Designing an antibody against the quinol monooxygenase YgiN

The target is the quinol monooxygenase YgiN from Flavobacteriaceae, possibly a single domain of it: MKKTIIAHFNVKEAKTTAFLKITKALVKDSNTEIGCITYRFFKEIDRENNYVIYEKYDNESAIEIHNNSKHFQRFIEAVPALLTKEPIIEIF

The starting antibody Fv, numbered sequentially along each chain: VH: EVQLVESGGGLVQPGGSLRLSCAASGFNDNIDNSNWVRQAPGKGLEWVGFIRAKFLGGTTEYSTSVKGRFTISRDNSKNTLYLQMNSLRAEDTAVYYCARTKIFLYKTFWGQGTLVTVSS VL: DIQMTQSPSSLSASVGDRVTITCRASSSVRKVHWYQQKPGKAPKLLIYDASKLESGVPSRFSGSGSGTDYTLTISSLQPEDFATYYCQQSSSVPPTFGQGTKLEIK

Folding the sequences together gives this model.
Amino acid sequence: MKKTIIAHFNVKEAKTTAFLKITKALVKDSNTEIGCITYRFFKEIDRENNYVIYEKYDNESAIEIHNNSKHFQRFIEAVPALLTKEPIIEIF
Amino acid sequence: EVQLVESGGGLVQPGGSLRLSCAASGFNDNIDNSNWVRQAPGKGLEWVGFIRAKFLGGTTEYSTSVKGRFTISRDNSKNTLYLQMNSLRAEDTAVYYCARTKIFLYKTFWGQGTLVTVSS
Amino acid sequence: DIQMTQSPSSLSASVGDRVTITCRASSSVRKVHWYQQKPGKAPKLLIYDASKLESGVPSRFSGSGSGTDYTLTISSLQPEDFATYYCQQSSSVPPTFGQGTKLEIK
Repeated sequence: MKKTIIAHFNVKEAKTTAFLKITKALVKDSNTEIGCITYRFFKEIDRENNYVIYEKYDNESAIEIHNNSKHFQRFIEAVPALLTKEPIIEIF
Repeated sequence: EVQLVESGGGLVQPGGSLRLSCAASGFNDNIDNSNWVRQAPGKGLEWVGFIRAKFLGGTTEYSTSVKGRFTISRDNSKNTLYLQMNSLRAEDTAVYYCARTKIFLYKTFWGQGTLVTVSS
Repeated sequence: DIQMTQSPSSLSASVGDRVTITCRASSSVRKVHWYQQKPGKAPKLLIYDASKLESGVPSRFSGSGSGTDYTLTISSLQPEDFATYYCQQSSSVPPTFGQGTKLEIK
């Protein structure tokens, strides 16, 4: 069953360049994964420092492959220091 | 494949202490929440507390029934969750389950439980 | 804390019957899960996020509801469905369980 994940981030203003760099790398590598249908990165126009990653996968196994990837591990270890608050994860 | 195996249960006197362990495989402390849930004999399930995934701050929360007496911790290098239980009371007698929530799957996985008996 | 109240506390039914178990939250929730527990075993997830069927769970199980009122339905009861059923909310901390519904086969 296909799964959609929407992840919300609020980024420290001084850390925006670092966040964009690691997140663009994550997006590029994630789109090479078998089972990852869509991996897109957006900025919210009217909310300063708010960003969204939109992810779609073939099934739960594809999510597990993504979560165990080196590019995801690098991202998830680095990102908390760049954020003003905990990210919000929505799953559909 | 995921595995959760609890250990460290046993008989302990009121006022005593006991540490439970939960060995895990197939989980990631960066993105998974780790819970303790207990069930007194013949009774329902009661959440004891959890430690949040590291990406969510790695903070702990406890039920009011155990707050101040129980401490949850983890050893990331051993992929092991702990429950330190102090000042044990008869009402703490229960099977204690380790339960891990994979946040990105929205699913909770359970171990088989370990029995703690608090009796004179 | 959000209390989850299950009805009925126990239920007897025959193989083939349609069984409905309800769970009422003391305030509005969105993340409600259903578990089956057999004696001496850990709880087994059946339904997550109110209505989504867990992998490997028979399609005779279904969940519905929103707000404060949630239901678990077994469309055609089988002998292996004899168990205790729990709802749980995970919308707020502490995540809380209903008191359980013991389902007995006539």

Every structure and outcome here comes from computation, and none has been checked by experiment.

Trial 1. Problem: What does heavy-chain F55M+L56T do in CDR-H2? Solution: The pair ranks far lower than the starting sequence, which remains the working design. Phe55 originally lies against target Ile76, Pro87 and Ile89, and Leu56 rests on target Glu86. The variant cannot be placed reliably, so its contacts are unknown. Trading a ring for a flexible chain and shortening its neighbour plausibly loosens a hydrophobic fit, but neither mutation can be singled out.

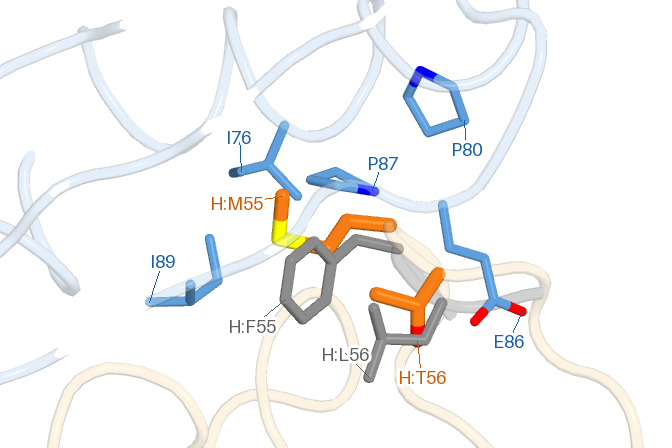
Heavy-chain F55M+L56T near target Ile76, Glu86, Pro87 and Ile89, with old side chains gray, new ones orange and target residues blue. In every panel, a dashed line is a polar contact in that particular model; the discussion ignores those that don't recur across predictions.

Trial 2. Problem: How does heavy-chain L56H+L105S fare, changing both CDR-H2 and CDR-H3? Solution: Predicted affinity falls sharply, and the pair is dropped. Leu56 touches target Glu86 in a loop, while Leu105 covers target Glu60, Ile63 and Glu64 on a helix. Again no dependable pose emerges. Both replacements are more polar, so lost nonpolar packing at either site could be responsible.

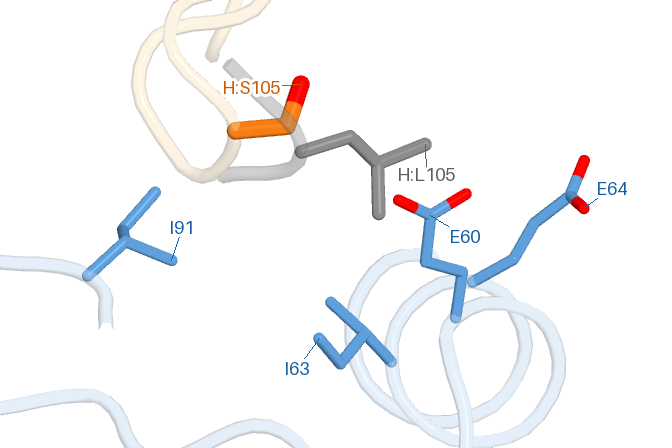
Heavy-chain L105S beside target Glu60, Ile63 and Glu64.

Trial 3. Problem: What happens with heavy-chain K102S in CDR-H3? Solution: The variant is predicted to bind much more weakly, so Lys102 stays. Lysine forms a salt bridge with target Glu64, whereas the short, neutral serine finds no lasting partner. CDR-H2 also shifts: Phe55 leaves target Ile89 for Phe9, Val79 and Pro80, and Leu56 loses target Glu86. The salt bridge may help position the whole antibody.

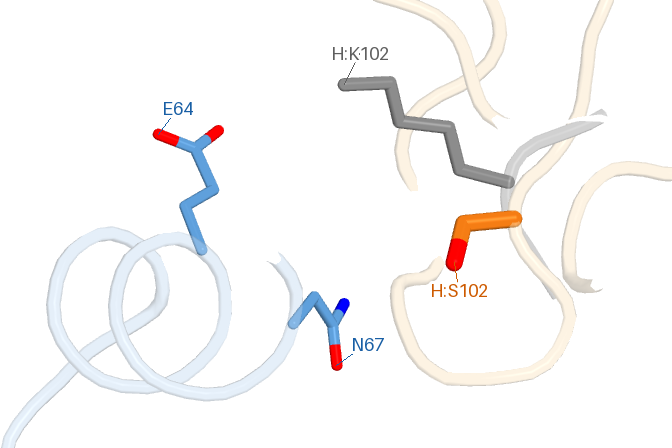
Heavy-chain K102S with target Glu64 and Asn67.

Trial 4. Problem: What is the effect of heavy-chain F104L, also in CDR-H3? Solution: It comes out far behind in the prediction and is set aside. Phe104 packs against the target's strand residues Ile5 and Ile89, and leucine keeps both while adding target Phe72. However, heavy-chain Ile31 loses target Asn67, Leu56 loses target Glu86, and Phe55 picks up target Phe9, Phe75 and Val79. The ring's size and flat shape may be what holds the neighbouring loops in place.

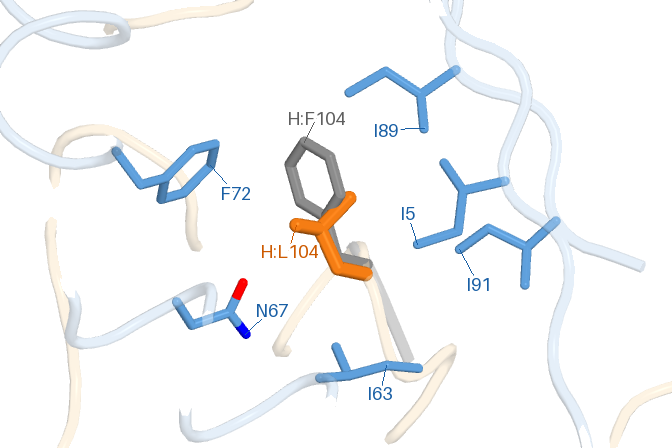
Heavy-chain F104L among target Ile5, Phe72 and Ile89.

Trial 5. Problem: And heavy-chain F104P at the same position? Solution: The modelled interaction gets much weaker, and Phe104 is retained. Proline keeps target Ile5 and reaches Ile63 and Ile91, but gives up Ile89. Heavy-chain Tyr106 comes off target Ile91, and CDR-H2 shifts as it does with leucine. Like leucine, proline probably cannot fill the ring's space, and it also constrains the backbone.

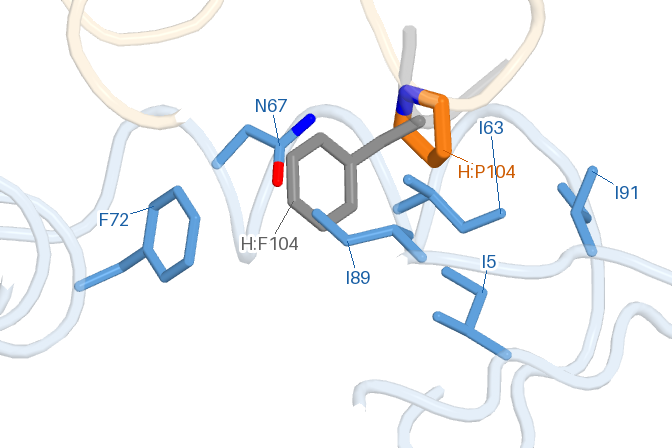
Heavy-chain F104P with target Ile5, Ile63, Ile89 and Ile91.

Trial 6. Problem: What comes of heavy-chain N30V+Y106A, in CDR-H1 and CDR-H3? Solution: Predicted affinity rises, and this becomes the working design. Val30 meets target Ile76 just as asparagine does, but offers it a nonpolar surface. Ala106 still touches target Ile91 despite being much smaller than tyrosine, and Phe104 now reaches target Phe72 as well. A better match at position 30 or less crowding at 106 could explain the gain, and this trial cannot separate them.

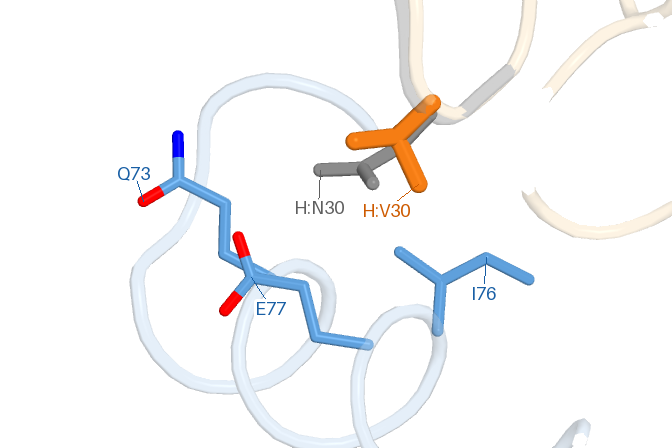
Heavy-chain N30V next to target Gln73, Ile76 and Glu77.

Trial 7. Problem: How does light-chain D49L in CDR-L2 compare? Solution: It is predicted to bind more tightly and joins the working design. Asp49 only grazes target Ile91, while leucine settles against it. A carboxylate is a poor partner for isoleucine, so the likely benefit is a hydrophobic contact where there was a mismatched charge.

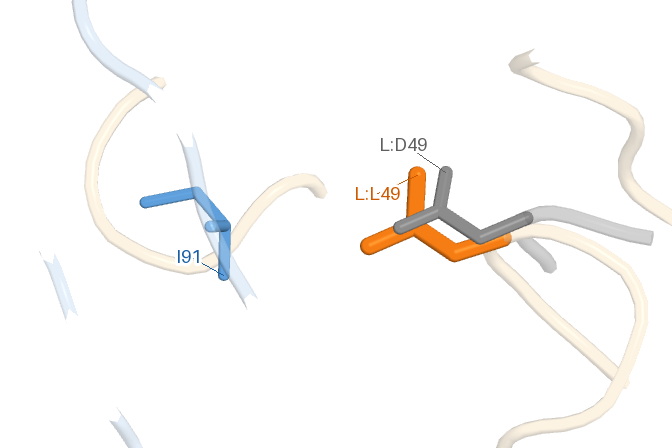
Light-chain D49L beside target Ile91.

Trial 8. Problem: What if heavy-chain A106Y restores the original tyrosine? Solution: The variant ranks lower, so Ala106 is kept. Tyrosine touches target Ile91, as alanine does, and adds a hydrogen bond to the backbone of target Ile89. Yet light-chain Leu49 loses its hold on Ile91. The two side chains seem to compete for the same surface, and the new hydrogen bond apparently does not make up for the displaced leucine.

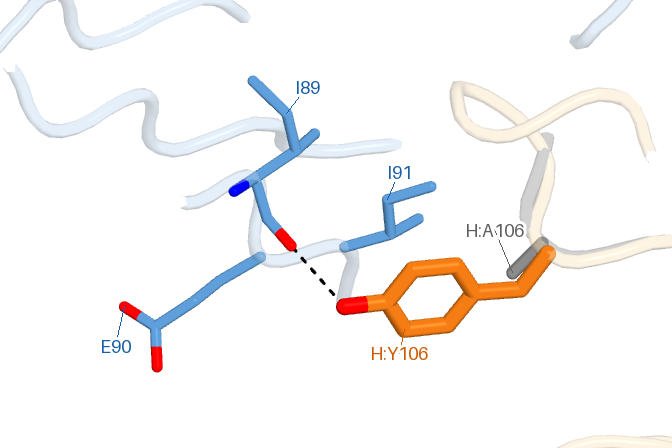
Heavy-chain A106Y along target Ile89, Glu90 and Ile91.

Trial 9. Problem: How does heavy-chain F104L behave in the updated working design? Solution: Predicted affinity drops steeply again, and the mutation is discarded. Leucine touches the same target residues as phenylalanine: Ile5, Phe72 and Ile89. As before, heavy-chain Ile31 loses target Asn67 and Leu56 loses target Glu86, while Phe55 gains target Phe75 and Pro80. Keeping the same partners evidently does not guarantee the same fit.

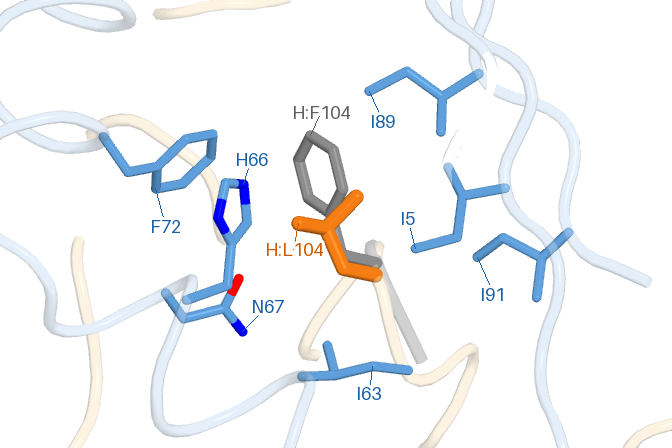
Heavy-chain F104L facing target Ile5, Phe72 and Ile89.

Trial 10. Problem: What does heavy-chain K102R+L105K do to CDR-H3? Solution: The modelled interaction becomes far weaker, leaving the working design unchanged. Lys102 pairs with target Glu64, and Leu105 rests on target Glu60 and Ile63. Positive side chains might seem suited to this acidic helix, but the variant has no trustworthy pose. Arginine's different shape or a charge beside Ile63 could each be at fault.

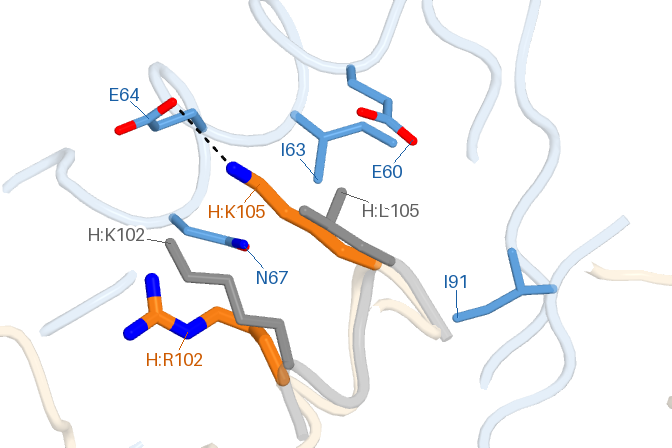
Heavy-chain K102R+L105K near target Glu60, Ile63 and Glu64.

Trial 11. Problem: What is the result of heavy-chain V30T in CDR-H1? Solution: It ranks about the same, and Val30 stays. In the working design, valine touches target Ile76 and Glu77, and threonine keeps only Ile76. The two residues share a small, branched shape, which suggests that this position accepts a hydroxyl and that the Glu77 contact adds little.

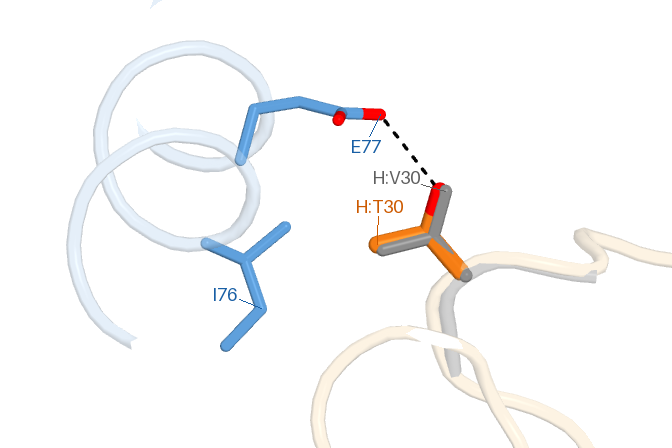
Heavy-chain V30T with target Ile76 and Glu77.

Trial 12. Problem: How does heavy-chain K102R perform alone? Solution: It is predicted to bind far more weakly and is not carried forward. Arginine preserves the salt bridge to target Glu64, but heavy-chain Phe55 and Ile103 both lose target Ile89, and Leu56 loses target Glu86. Phe55 moves toward target Phe9 and Pro80, much as it does with Ser102. The position appears to need lysine's particular reach and shape along with its charge.

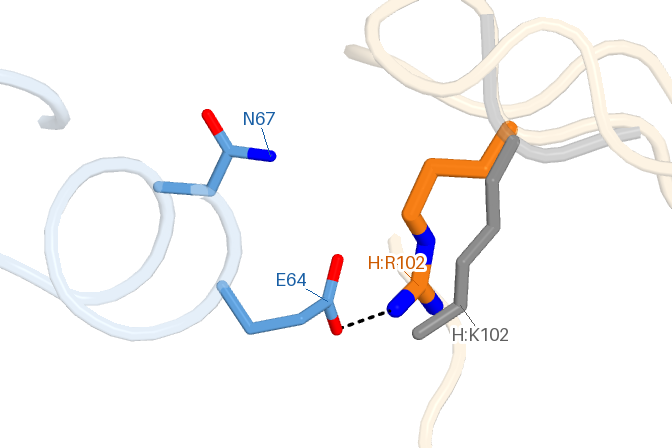
Heavy-chain K102R beside target Glu64 and Asn67.

Trial 13. Problem: What follows from light-chain L49G? Solution: The variant comes out behind in the prediction, so Leu49 remains. Leucine packs against target Ile91, whereas glycine has no side chain and makes no consistent contact. Since glycine is also uncharged, this suggests that leucine contributes through its own packing, beyond simply removing the original aspartate.

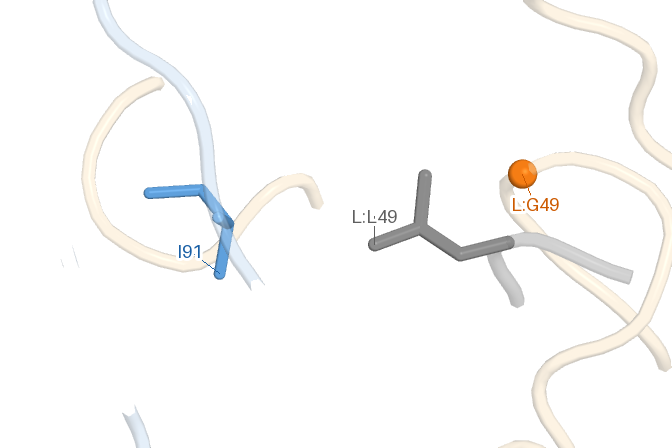
Light-chain L49G next to target Ile91.

Trial 14. Problem: Where does heavy-chain L56A+L105G rank? Solution: It ranks much lower and is left out. In the working design, Leu56 lies on target Glu86 and Pro87, and Leu105 on target Glu60 and Ile63. With both trimmed away, the prediction finds no convincing placement. Lost packing is a reasonable explanation, as is a floppier CDR-H3, though each leucine's share is unknown.

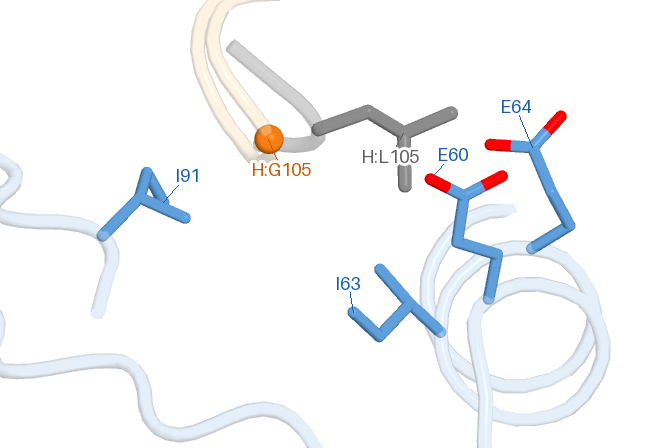
Heavy-chain L105G near target Glu60, Ile63 and Glu64, with the variant laid onto the earlier design's pose.

Trial 15. Problem: What does heavy-chain A106P change? Solution: Predicted affinity falls a long way, and alanine keeps its place. Proline still touches target Ile91, and heavy-chain Asn28 gains a hydrogen bond to target Gln73. But Phe55 and Ile103 come away from target Ile89, and Leu56 from target Glu86. The local contact does not explain the drop, so proline's rigid backbone may be reshaping CDR-H3.

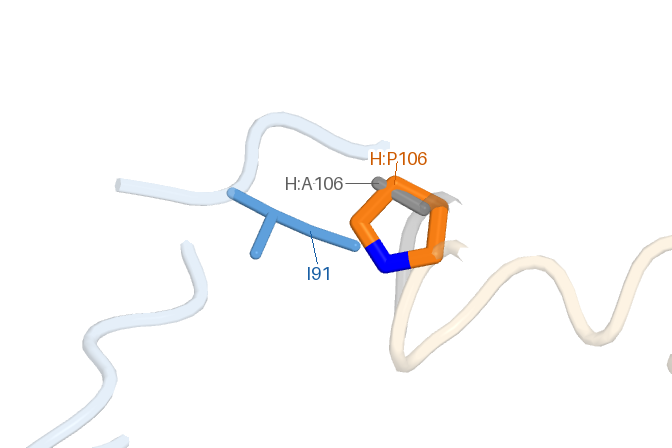
Heavy-chain A106P against target Ile91.

Trial 16. Problem: How do heavy-chain F104D + light-chain L49F fare together? Solution: They come out far behind in the prediction, and neither is adopted. Asp104 abandons target Ile5, Phe72 and Ile89, instead touching Ile63 and hydrogen bonding to Asn67. Light-chain Phe49 only brushes target Ile91, and heavy-chain Phe55 and Ile103 lose target Ile89. A charge in this hydrophobic patch is probably costly, consistent with the other replacements of Phe104, but Phe49 may contribute too.

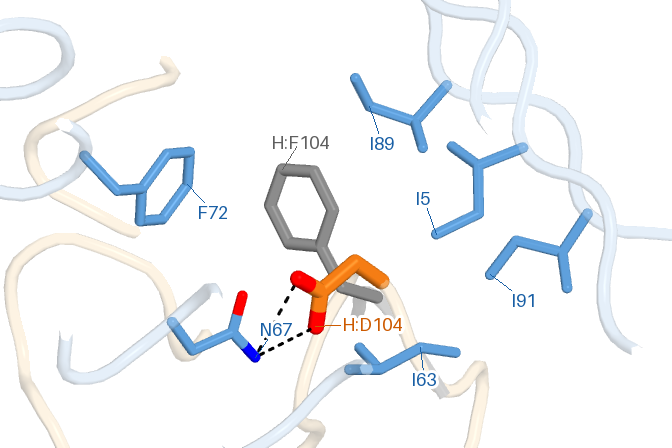
Heavy-chain F104D among target Ile5, Ile63, Asn67, Phe72 and Ile89.

The best design is the one from trial 7, carrying heavy-chain N30V+Y106A and light-chain D49L. It ranks far higher than the start, and its interface is predicted with confidence.

Its sequence is: VH: EVQLVESGGGLVQPGGSLRLSCAASGFNDVIDNSNWVRQAPGKGLEWVGFIRAKFLGGTTEYSTSVKGRFTISRDNSKNTLYLQMNSLRAEDTAVYYCARTKIFLAKTFWGQGTLVTVSS VL: DIQMTQSPSSLSASVGDRVTITCRASSSVRKVHWYQQKPGKAPKLLIYLASKLESGVPSRFSGSGSGTDYTLTISSLQPEDFATYYCQQSSSVPPTFGQGTKLEIK

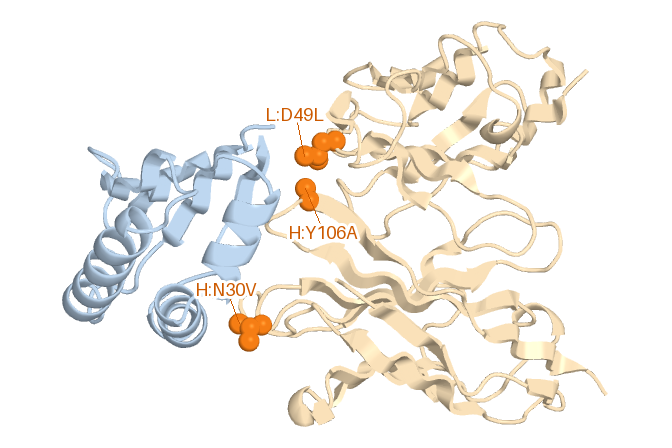
The final complex, with the target pale blue, the antibody pale orange and the side chains that differ from the start as orange spheres.

So what does this target want? The predictions favor close hydrophobic packing on its strand residues Ile5, Ile89 and Ile91 and its helix residues Phe72 and Ile76, flanked by salt bridges. On the heavy chain, that means the ring of Phe104 at the centre and Lys102 facing target Glu64. Phe55, Leu56 and Leu105 look worth keeping, although they are only ever changed in pairs. Heavy-chain Ile31 and Ile103 add packing and Lys107 pairs with target Glu60, but these go untested.

Around target Ile91, the predictions favor leucine at light-chain 49, with a small alanine at heavy-chain 106 to leave it room. Valine and threonine do about equally well at heavy-chain 30.

The changes to avoid are smaller side chains at heavy-chain 104, serine or arginine at 102, proline or tyrosine at 106, and aspartate or glycine at light-chain 49. Even conservative swaps deserve caution, since Leu104 and Arg102 keep their local contacts while the modelled interface shifts around them.